Interviewer: The target is a TerB family tellurite resistance protein from Cytophagales: MKFENRDIFEQIGTLFYAIAAEQHVKPLEVAELKMLISRDWLPRNLDQTKSFVSDETHFILTTLDTLQAAETPARAAFNQFVGFYKLHPEVFTSDLTQRILDTARDITRIFRADNPLDNANLVALKALFSPENVNS

The starting antibody Fv is: VH: QVQLQQWGAGLLKPSETLSLTCGVYGEFDDGYNWSWVRQPPGKRLEWIGEINHSGQTLYHPSLKSRVTISLDMSKNQFSLNLTSVTAADTAVYFCARTDWGPLGGSEPWGQGTLVTVSS VL: DIQMTQSPSFVSASVGDRVTITCRASQGISKLLAWYQQKPGKAPKLVIYAASNLQSGVPSRFSGSGSGTEFTLTISSLQPEDFATYYCQHLYRYSSFGQGTKLEIK

Predicted structure:
């Protein structure tokens, strides 16, 4: 059975939360994280005079609120995403995984002040999302 | 530092249900996955499945119809049930902690339980 | 379903020797591979994770390499405590282990 877009993009939101929440100097600023994600996932041809959020982006953003409210540990959120990916790798196209990686790198650079090349979560995601392992 | 200790019945008759429990002792972090692996005598290790903190399970397809892994957060324990056993299920059964944080692998492991299915 | 094939199945070697064990995956698994050491009657011990990372407490004479479908475990100077059976394990989707490589003293 095919998954709903909501299920998939909630898991992507879980991953972005995990990356942002991991071992940073100050409390996670979910509003700032939402703005970064909205920018990265905004449809390209939208009217610049309007604030517009796709259904997919909405599912990501509401998941951040839920996980923050629950004070979900970053490691638990990361492992939840990995579990979903391992169960359903076929729903992640190479374009989607590249988009996820691009945003994950931005979150790491902006929110954690870490070198993305040395971040353990990014290394794991790159291994999971390697081109030889991903369906076209 | 974490240690795993496992227990359960080691001798079963065909068609019975195998039931093993693994206790997690020491520093507990609910961000890990919890796995079961078995080893038939003289053969390779066989991964059975895993469970995460939210109760999400992943089972090897060859066992999926007969296996249940459960997690009891209040007791820091997880369990394995394997129904309708046959002689092919005779093995040493191990529990293990799996870390997906950096890139996987299982450490530590329980001490192992020999389960024998007799005729 | 991903099949893991180890070679050789058996190694006879002397203390001080350099030993290389190979693991091949039937399809690409990137770096999602672990190596374990198992002695008779004991649980496996994690040696290498993510194809090339040395587990804490494992001697530096152990090293791993590879990506995709071909992986190696190398022991640079064999010690008496290294005689054991070695298994590779992939962690991509469902997990499975290689058939093992038994390393015995010559």
């Amino acid at each position: 059975m095919k998954f709903e877009n909501r299920d998939i993009f909630e898991q992507i939101g879980t991953l972005f939360y995990a990356i942002a929440a991991e071992q940073h100097v100050k409390p996670l600023e979910v509003a700032e994280l939402k703005m970064l994600i909205s920018r990265d996932w905004l449809p390209r041809n939208l009217d610049q005079t309007k604030s517009f959020v796709s259904d997919e982006t909405h599912f990501i953003l509401t998941t951040l609120d839920t996980l923050q409210a629950a004070e979900t540990p970053a490691r638990a959120a990361f492992n939840q995403f990995v579990g979903f990916y391992k169960l359903h790798p076929e729903v992640f196209t190479s374009d989607l995984t590249q988009r996820i990686l691009d945003t994950a790198r931005d979150i790491t650079r902006i929110f954690r002040a870490d070198n993305p090349l040395d971040n353990a979560n990014l290394v794991a995601l790159k291994a999971l999302f390697s081109p030889e392992n991903v369906n076209s | 530092q974490v240690q795993l200790q496992q227990w359960g019945a080691g001798l079963l008759k065909p068609s019975e249900t195998l039931s093993l429990t693994c206790g997690v002792y020491g520093e507990f972090d609910d961000g890990y996955n919890w796995s079961w692996v078995r080893q038939p005598p003289g053969k390779r290790l066989e991964w059975i499945g895993e469970i995460n903190h939210s109760g999400q399970t992943l089972y090897h397809p060859s066992l999926k119809s007969r296996v249940t892994i459960s997690l009891d957060m209040s007791k820091n324990q997880f369990s394995l049930n394997l129904t309708s056993v046959t002689a092919a299920d005779t093995a040493v059964y191990f529990c293990a902690r799996t870390d997906w944080g950096p890139l996987g692998g299982s450490e530590p492991w329980g001490q192992g339980t020999l389960v024998t299915v007799s005729s | 379903d991903i099949q893991m094939t180890q070679s050789p199945s058996f190694v006879s070697a002397s203390v001080g020797d350099r030993v290389t064990i190979t693991c091949r995956a039937s399809q690409g698994i990137s770096k999602l591979l672990a190596w374990y050491q198992q002695k008779p009657g004991k649980a496996p011990k994690l040696v290498i994770y993510a194809a090339s990372n040395l587990q804490s407490g494992v001697p530096s004479r152990f090293s791993g390499s590879g990506s995709g479908t071909e992986f190696t475990l190398t022991i640079s100077s064999l010690q008496p405590e290294d005689f054991a059976t070695y298994y590779c394990q992939h962690l991509y989707r469902y997990s499975s282990f290689g058939q093992g490589t038994k390393l015995e003293i010559k």

Where do they meet?

Designer: The heavy loops cover the target's helical stretch from R75 to L87, with salt bridges to R75 and K86, and reach V123 and A124. The light chain touches K86, P89 and A127. Numbering is sequential along each chain. All structures and binding outcomes here are computed, not measured.

Interviewer: What do heavy Y32Q and G101R do?

Designer: Together they are predicted to improve binding, and both enter the working design. In CDR-H1, Y32 rests against target R75, whereas Q32 makes a backbone hydrogen bond to N79. In CDR-H3, G101 only grazes F78, but arginine reaches a salt bridge with E22 and a hydrogen bond to N121. That charge pairing plausibly helps, though neither substitution is isolated.

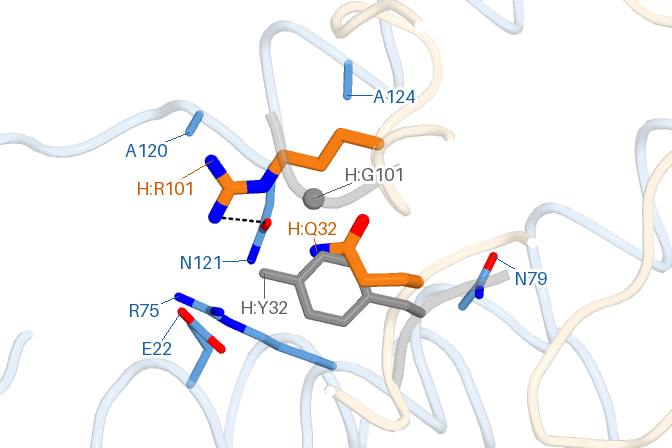
Heavy Y32Q and G101R near target E22, R75, N79 and N121, with old side chains gray, new ones orange and target residues blue. The close-ups each come from a single predicted structure, whose polar contacts are dashed; the discussion ignores those that don't recur across predictions.

Interviewer: And heavy S54L, in CDR-H2?

Designer: Computed binding goes down. Serine hydrogen-bonds to target Q80, which leucine can only lean against. The bonds from heavy Q32 and Q56 also disappear, suggesting this patch prefers polar partners.

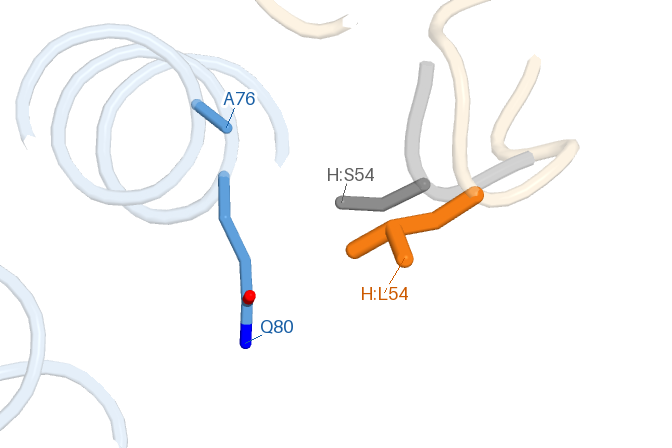
Heavy S54L beside target A76 and Q80.

Interviewer: What about heavy L58R, in the same loop?

Designer: It scores far below the working design. Leucine lies against target K86 and L87, while arginine yields no reliable pose. A positive charge beside K86 may be the difficulty.

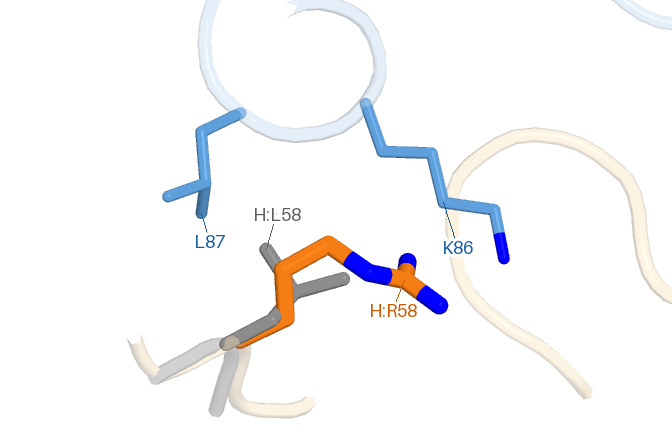
Heavy L58R with target K86 and L87.

Interviewer: How do heavy G31H and W100N fare?

Designer: They are expected to reduce affinity sharply. G31 in CDR-H1 skims target R75, A76 and N79, and W100 in CDR-H3 sits against F78. The candidate's placement is uncertain, so the cause is unresolved.

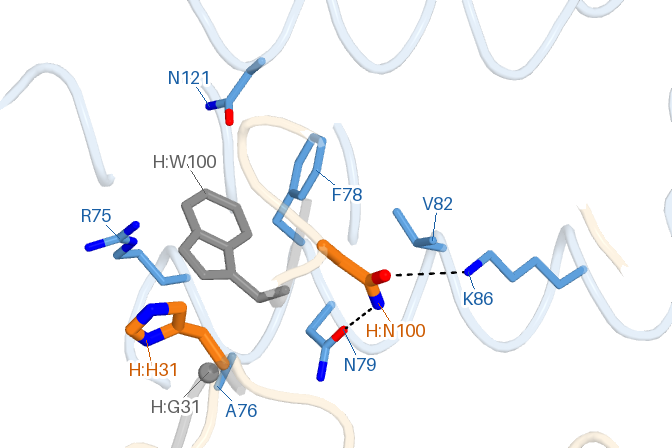
Heavy G31H and W100N around target R75, A76, F78 and N79.

Interviewer: And heavy W100G with light I29V?

Designer: This pair is predicted to stabilize the complex, and both are kept. Glycine gives up the F78 contact and just brushes target N79 and V82. In CDR-L1, V29 forms a backbone-to-backbone hydrogen bond with P131, which isoleucine hardly reaches. Heavy N52 gains a bond to the N79 backbone, and heavy R101 settles against A120 and A124. Smaller side chains may let the loops sit closer, but the credit cannot be divided.

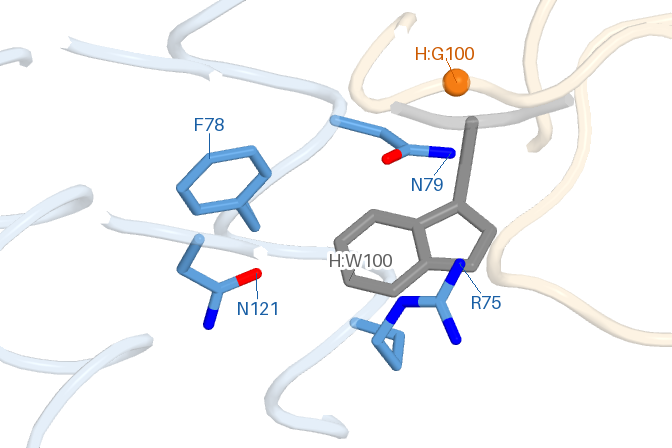
Heavy W100G near target R75, F78, N79 and N121.

Interviewer: What does light K31I do?

Designer: It is expected to enhance affinity and joins the working design. This CDR-L1 lysine has no persistent target contact. Isoleucine lightly touches V123 and A127, and heavy D30 now meets P73. An uncharged side chain may suit that nonpolar helix face, although such light contact explains little.

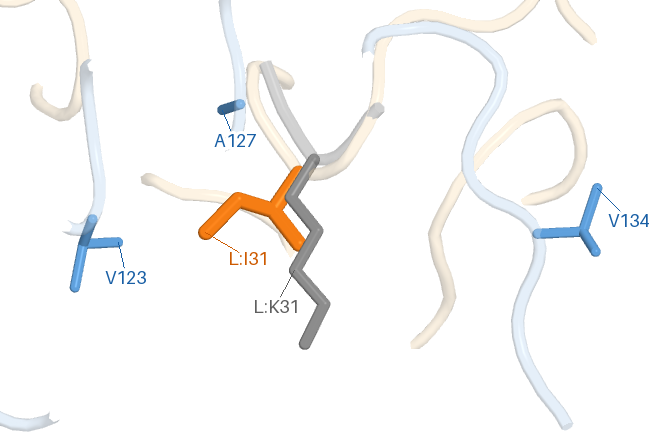
Light K31I with target V123, A127 and V134.

Interviewer: And light V29Q?

Designer: It is predicted to impair binding. Glutamine lies against target E132, but the backbone bonds from light positions 29 and 30 to P131 vanish. The longer side chain seems to shift CDR-L1 out of register.

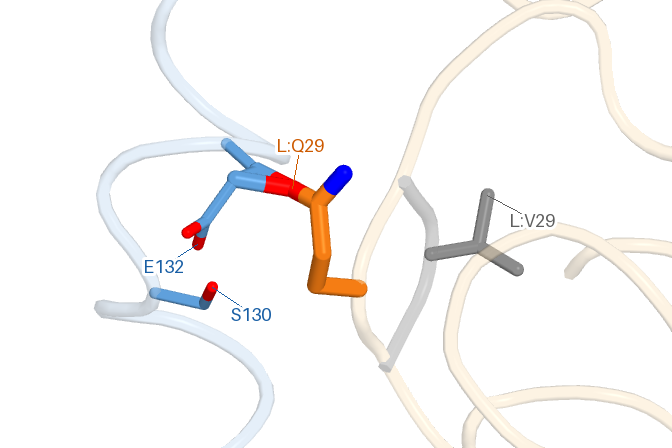
Light V29Q near target S130 and E132, with the old binder laid onto the new pose.

Interviewer: What happens with light R93L, in CDR-L3?

Designer: Computed binding goes down steeply, leaving no dependable pose. Arginine hydrogen-bonds to the target backbone at K86 and L87 and lies along K86 and P89. Leucine's side chain cannot donate those bonds, a likely reason.

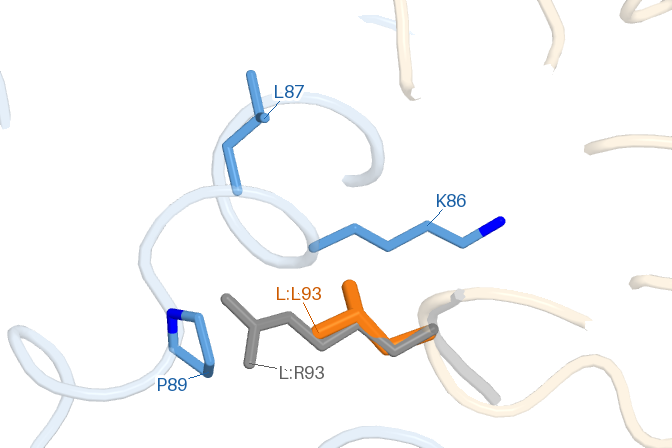
Light R93L by target K86, L87 and P89, overlaid on the earlier pose.

Interviewer: How about heavy G100F with light I31V?

Designer: That candidate scores below the working design. Phenylalanine adds packing against target V82, A124 and L128, but neighboring heavy R101, P102 and L103 each give up some of theirs. Light V31 loses isoleucine's faint contact. The ring may displace its own loop, though either substitution could be responsible.

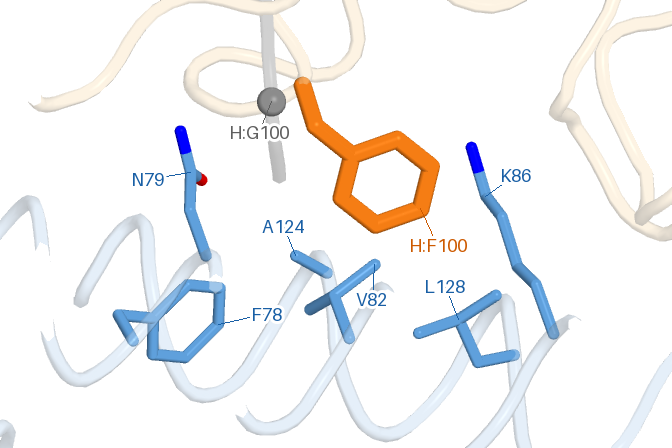
Heavy G100F among target F78, V82, A124 and L128.

Interviewer: And heavy N52D with light Y92F?

Designer: They are predicted to destabilize the complex. In CDR-H2, aspartate loses asparagine's hydrogen bond to the target N79 backbone, perhaps because it lacks the amide donor. In CDR-L3, phenylalanine keeps tyrosine's packing on L128 and P131. The heavy E50 salt bridge and light V29 backbone bond also go, with neither substitution singled out.

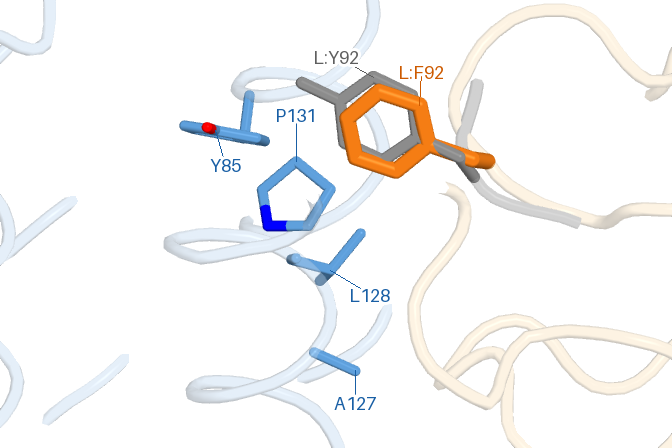
Light Y92F beside target Y85, A127, L128 and P131.

Interviewer: What of heavy G100W with light Y92L?

Designer: The pair scores far below the working design. Despite its size, tryptophan only skims target N79 and V82, while heavy R101 leaves A120 and A124. Leucine keeps P131 but loses L128. Crowding in CDR-H3 and the missing CDR-L3 ring could both contribute.

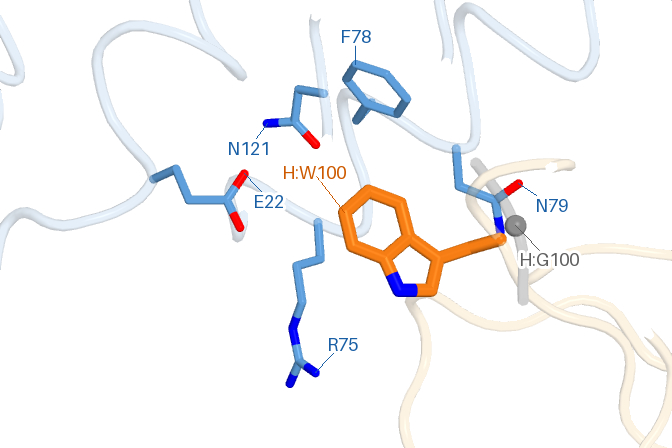
Heavy G100W near target E22, R75, F78 and N79.

Interviewer: And heavy N33G with light S30Y?

Designer: They are expected to reduce affinity greatly, and no trustworthy pose emerges. Heavy N33 in CDR-H1 scarcely touches target N79. Light S30 nestles against A127 and P131, bonding to the P131 backbone. Tyrosine may not fit there, or glycine may loosen the heavy loop.

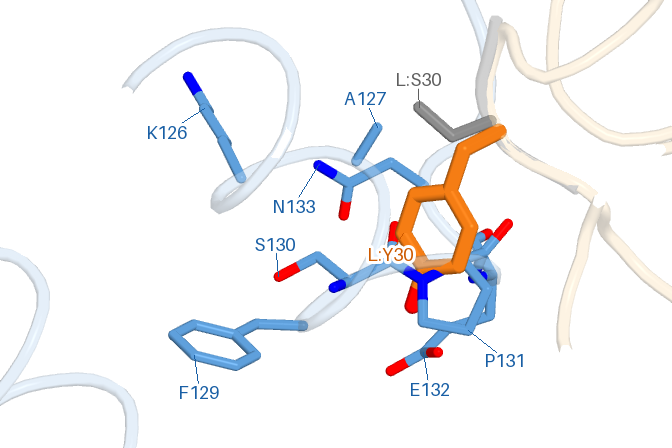
Light S30Y near target A127, P131 and E132, overlaid on the earlier pose.

Interviewer: What does heavy E50D do?

Designer: It is predicted to impair binding severely. This CDR-H2 glutamate forms a salt bridge with target K86. Aspartate keeps the charge but is one carbon shorter, so reach probably matters, although its pose is too uncertain to confirm that.

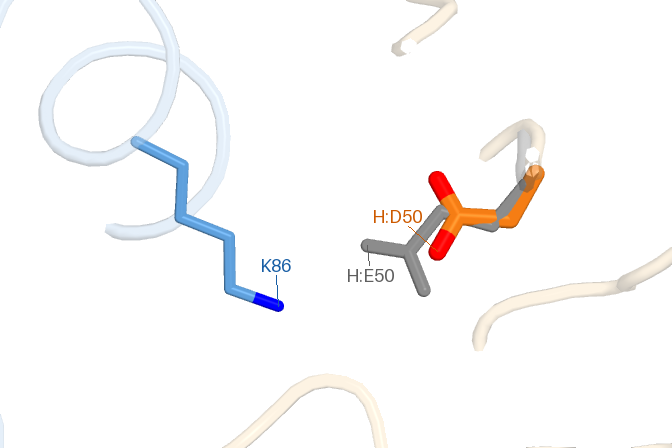
Heavy E50D and target K86, overlaid on the earlier pose.

Interviewer: How do heavy G31Q and light G28W fare?

Designer: Computed binding goes down substantially. Heavy G31 now makes backbone hydrogen bonds to target R75 and N79. Glutamine keeps only the N79 bond and rests on P73 and R75. In CDR-L1, tryptophan covers P131, which glycine merely grazes, but light V29 and S30 lose their backbone bonds to it. Added bulk in either loop may disturb the close fit.

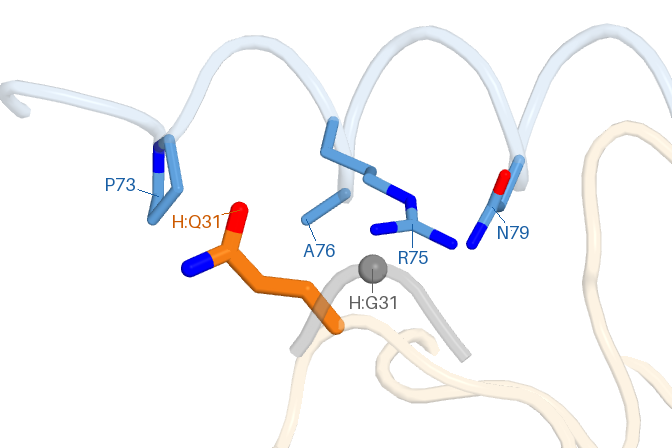
Heavy G31Q with target P73, R75, A76 and N79.

Interviewer: And heavy D30K, in CDR-H1?

Designer: It is predicted to destabilize the complex markedly, with no credible placement. Aspartate sits against target P73, near R75, so reversing the charge may introduce repulsion.

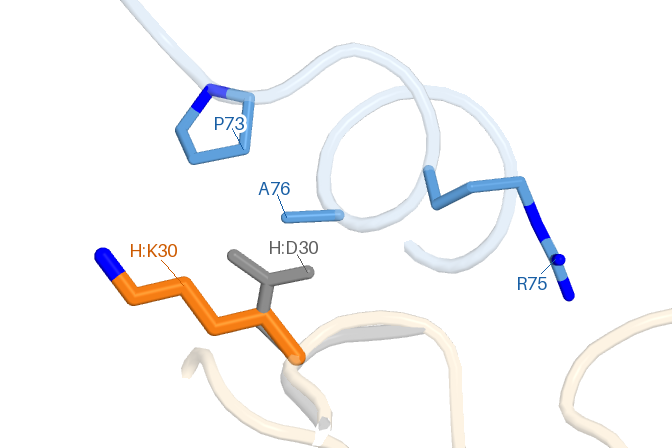
Heavy D30K near target P73, R75 and A76, overlaid on the earlier pose.

Interviewer: Which design comes out best overall?

Designer: The one carrying heavy Y32Q, W100G and G101R with light I29V and K31I. It scores far above the start and has a confidently predicted interface.

Its sequence is: VH: QVQLQQWGAGLLKPSETLSLTCGVYGEFDDGQNWSWVRQPPGKRLEWIGEINHSGQTLYHPSLKSRVTISLDMSKNQFSLNLTSVTAADTAVYFCARTDGRPLGGSEPWGQGTLVTVSS VL: DIQMTQSPSFVSASVGDRVTITCRASQGVSILLAWYQQKPGKAPKLVIYAASNLQSGVPSRFSGSGSGTEFTLTISSLQPEDFATYYCQHLYRYSSFGQGTKLEIK

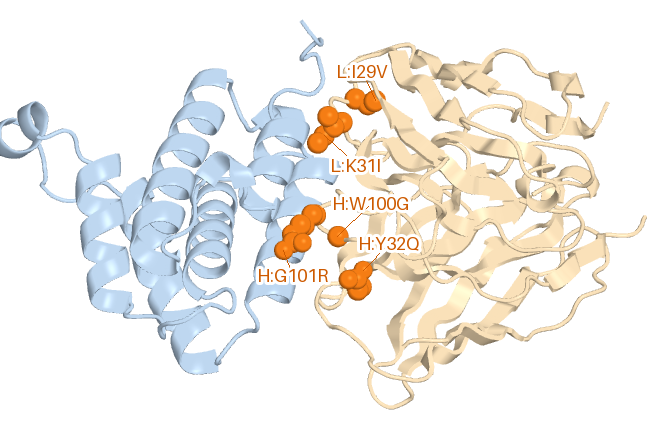
The final complex, with the target pale blue, the binder pale orange and side chains differing from the start as orange spheres.

Interviewer: What does this target want from a binder?

Designer: The predictions favor matched charges: heavy E50 reaching target K86, heavy D99 pairing with R75, and heavy R101 with E22. They favor hydrogen-bonding side chains at heavy N52, S54 and Q56 along target N79 and Q80, and at light R93 by the K86 and L87 backbone.

Nonpolar surfaces suit heavy L58 against target L87, heavy P102 and L103 with light I31 and L32 along the A120 to L128 helix, and an aromatic ring at light 92 over L128 and P131.

Compact residues appear preferable at heavy 31 and 100 and light 28 to 30, though most of that evidence comes from paired substitutions. The predictions argue against positive charge at heavy 30 or 58, a shorter acid at heavy 50, leucine at heavy 54 or light 93, and bulk that adds packing at the cost of backbone hydrogen bonds.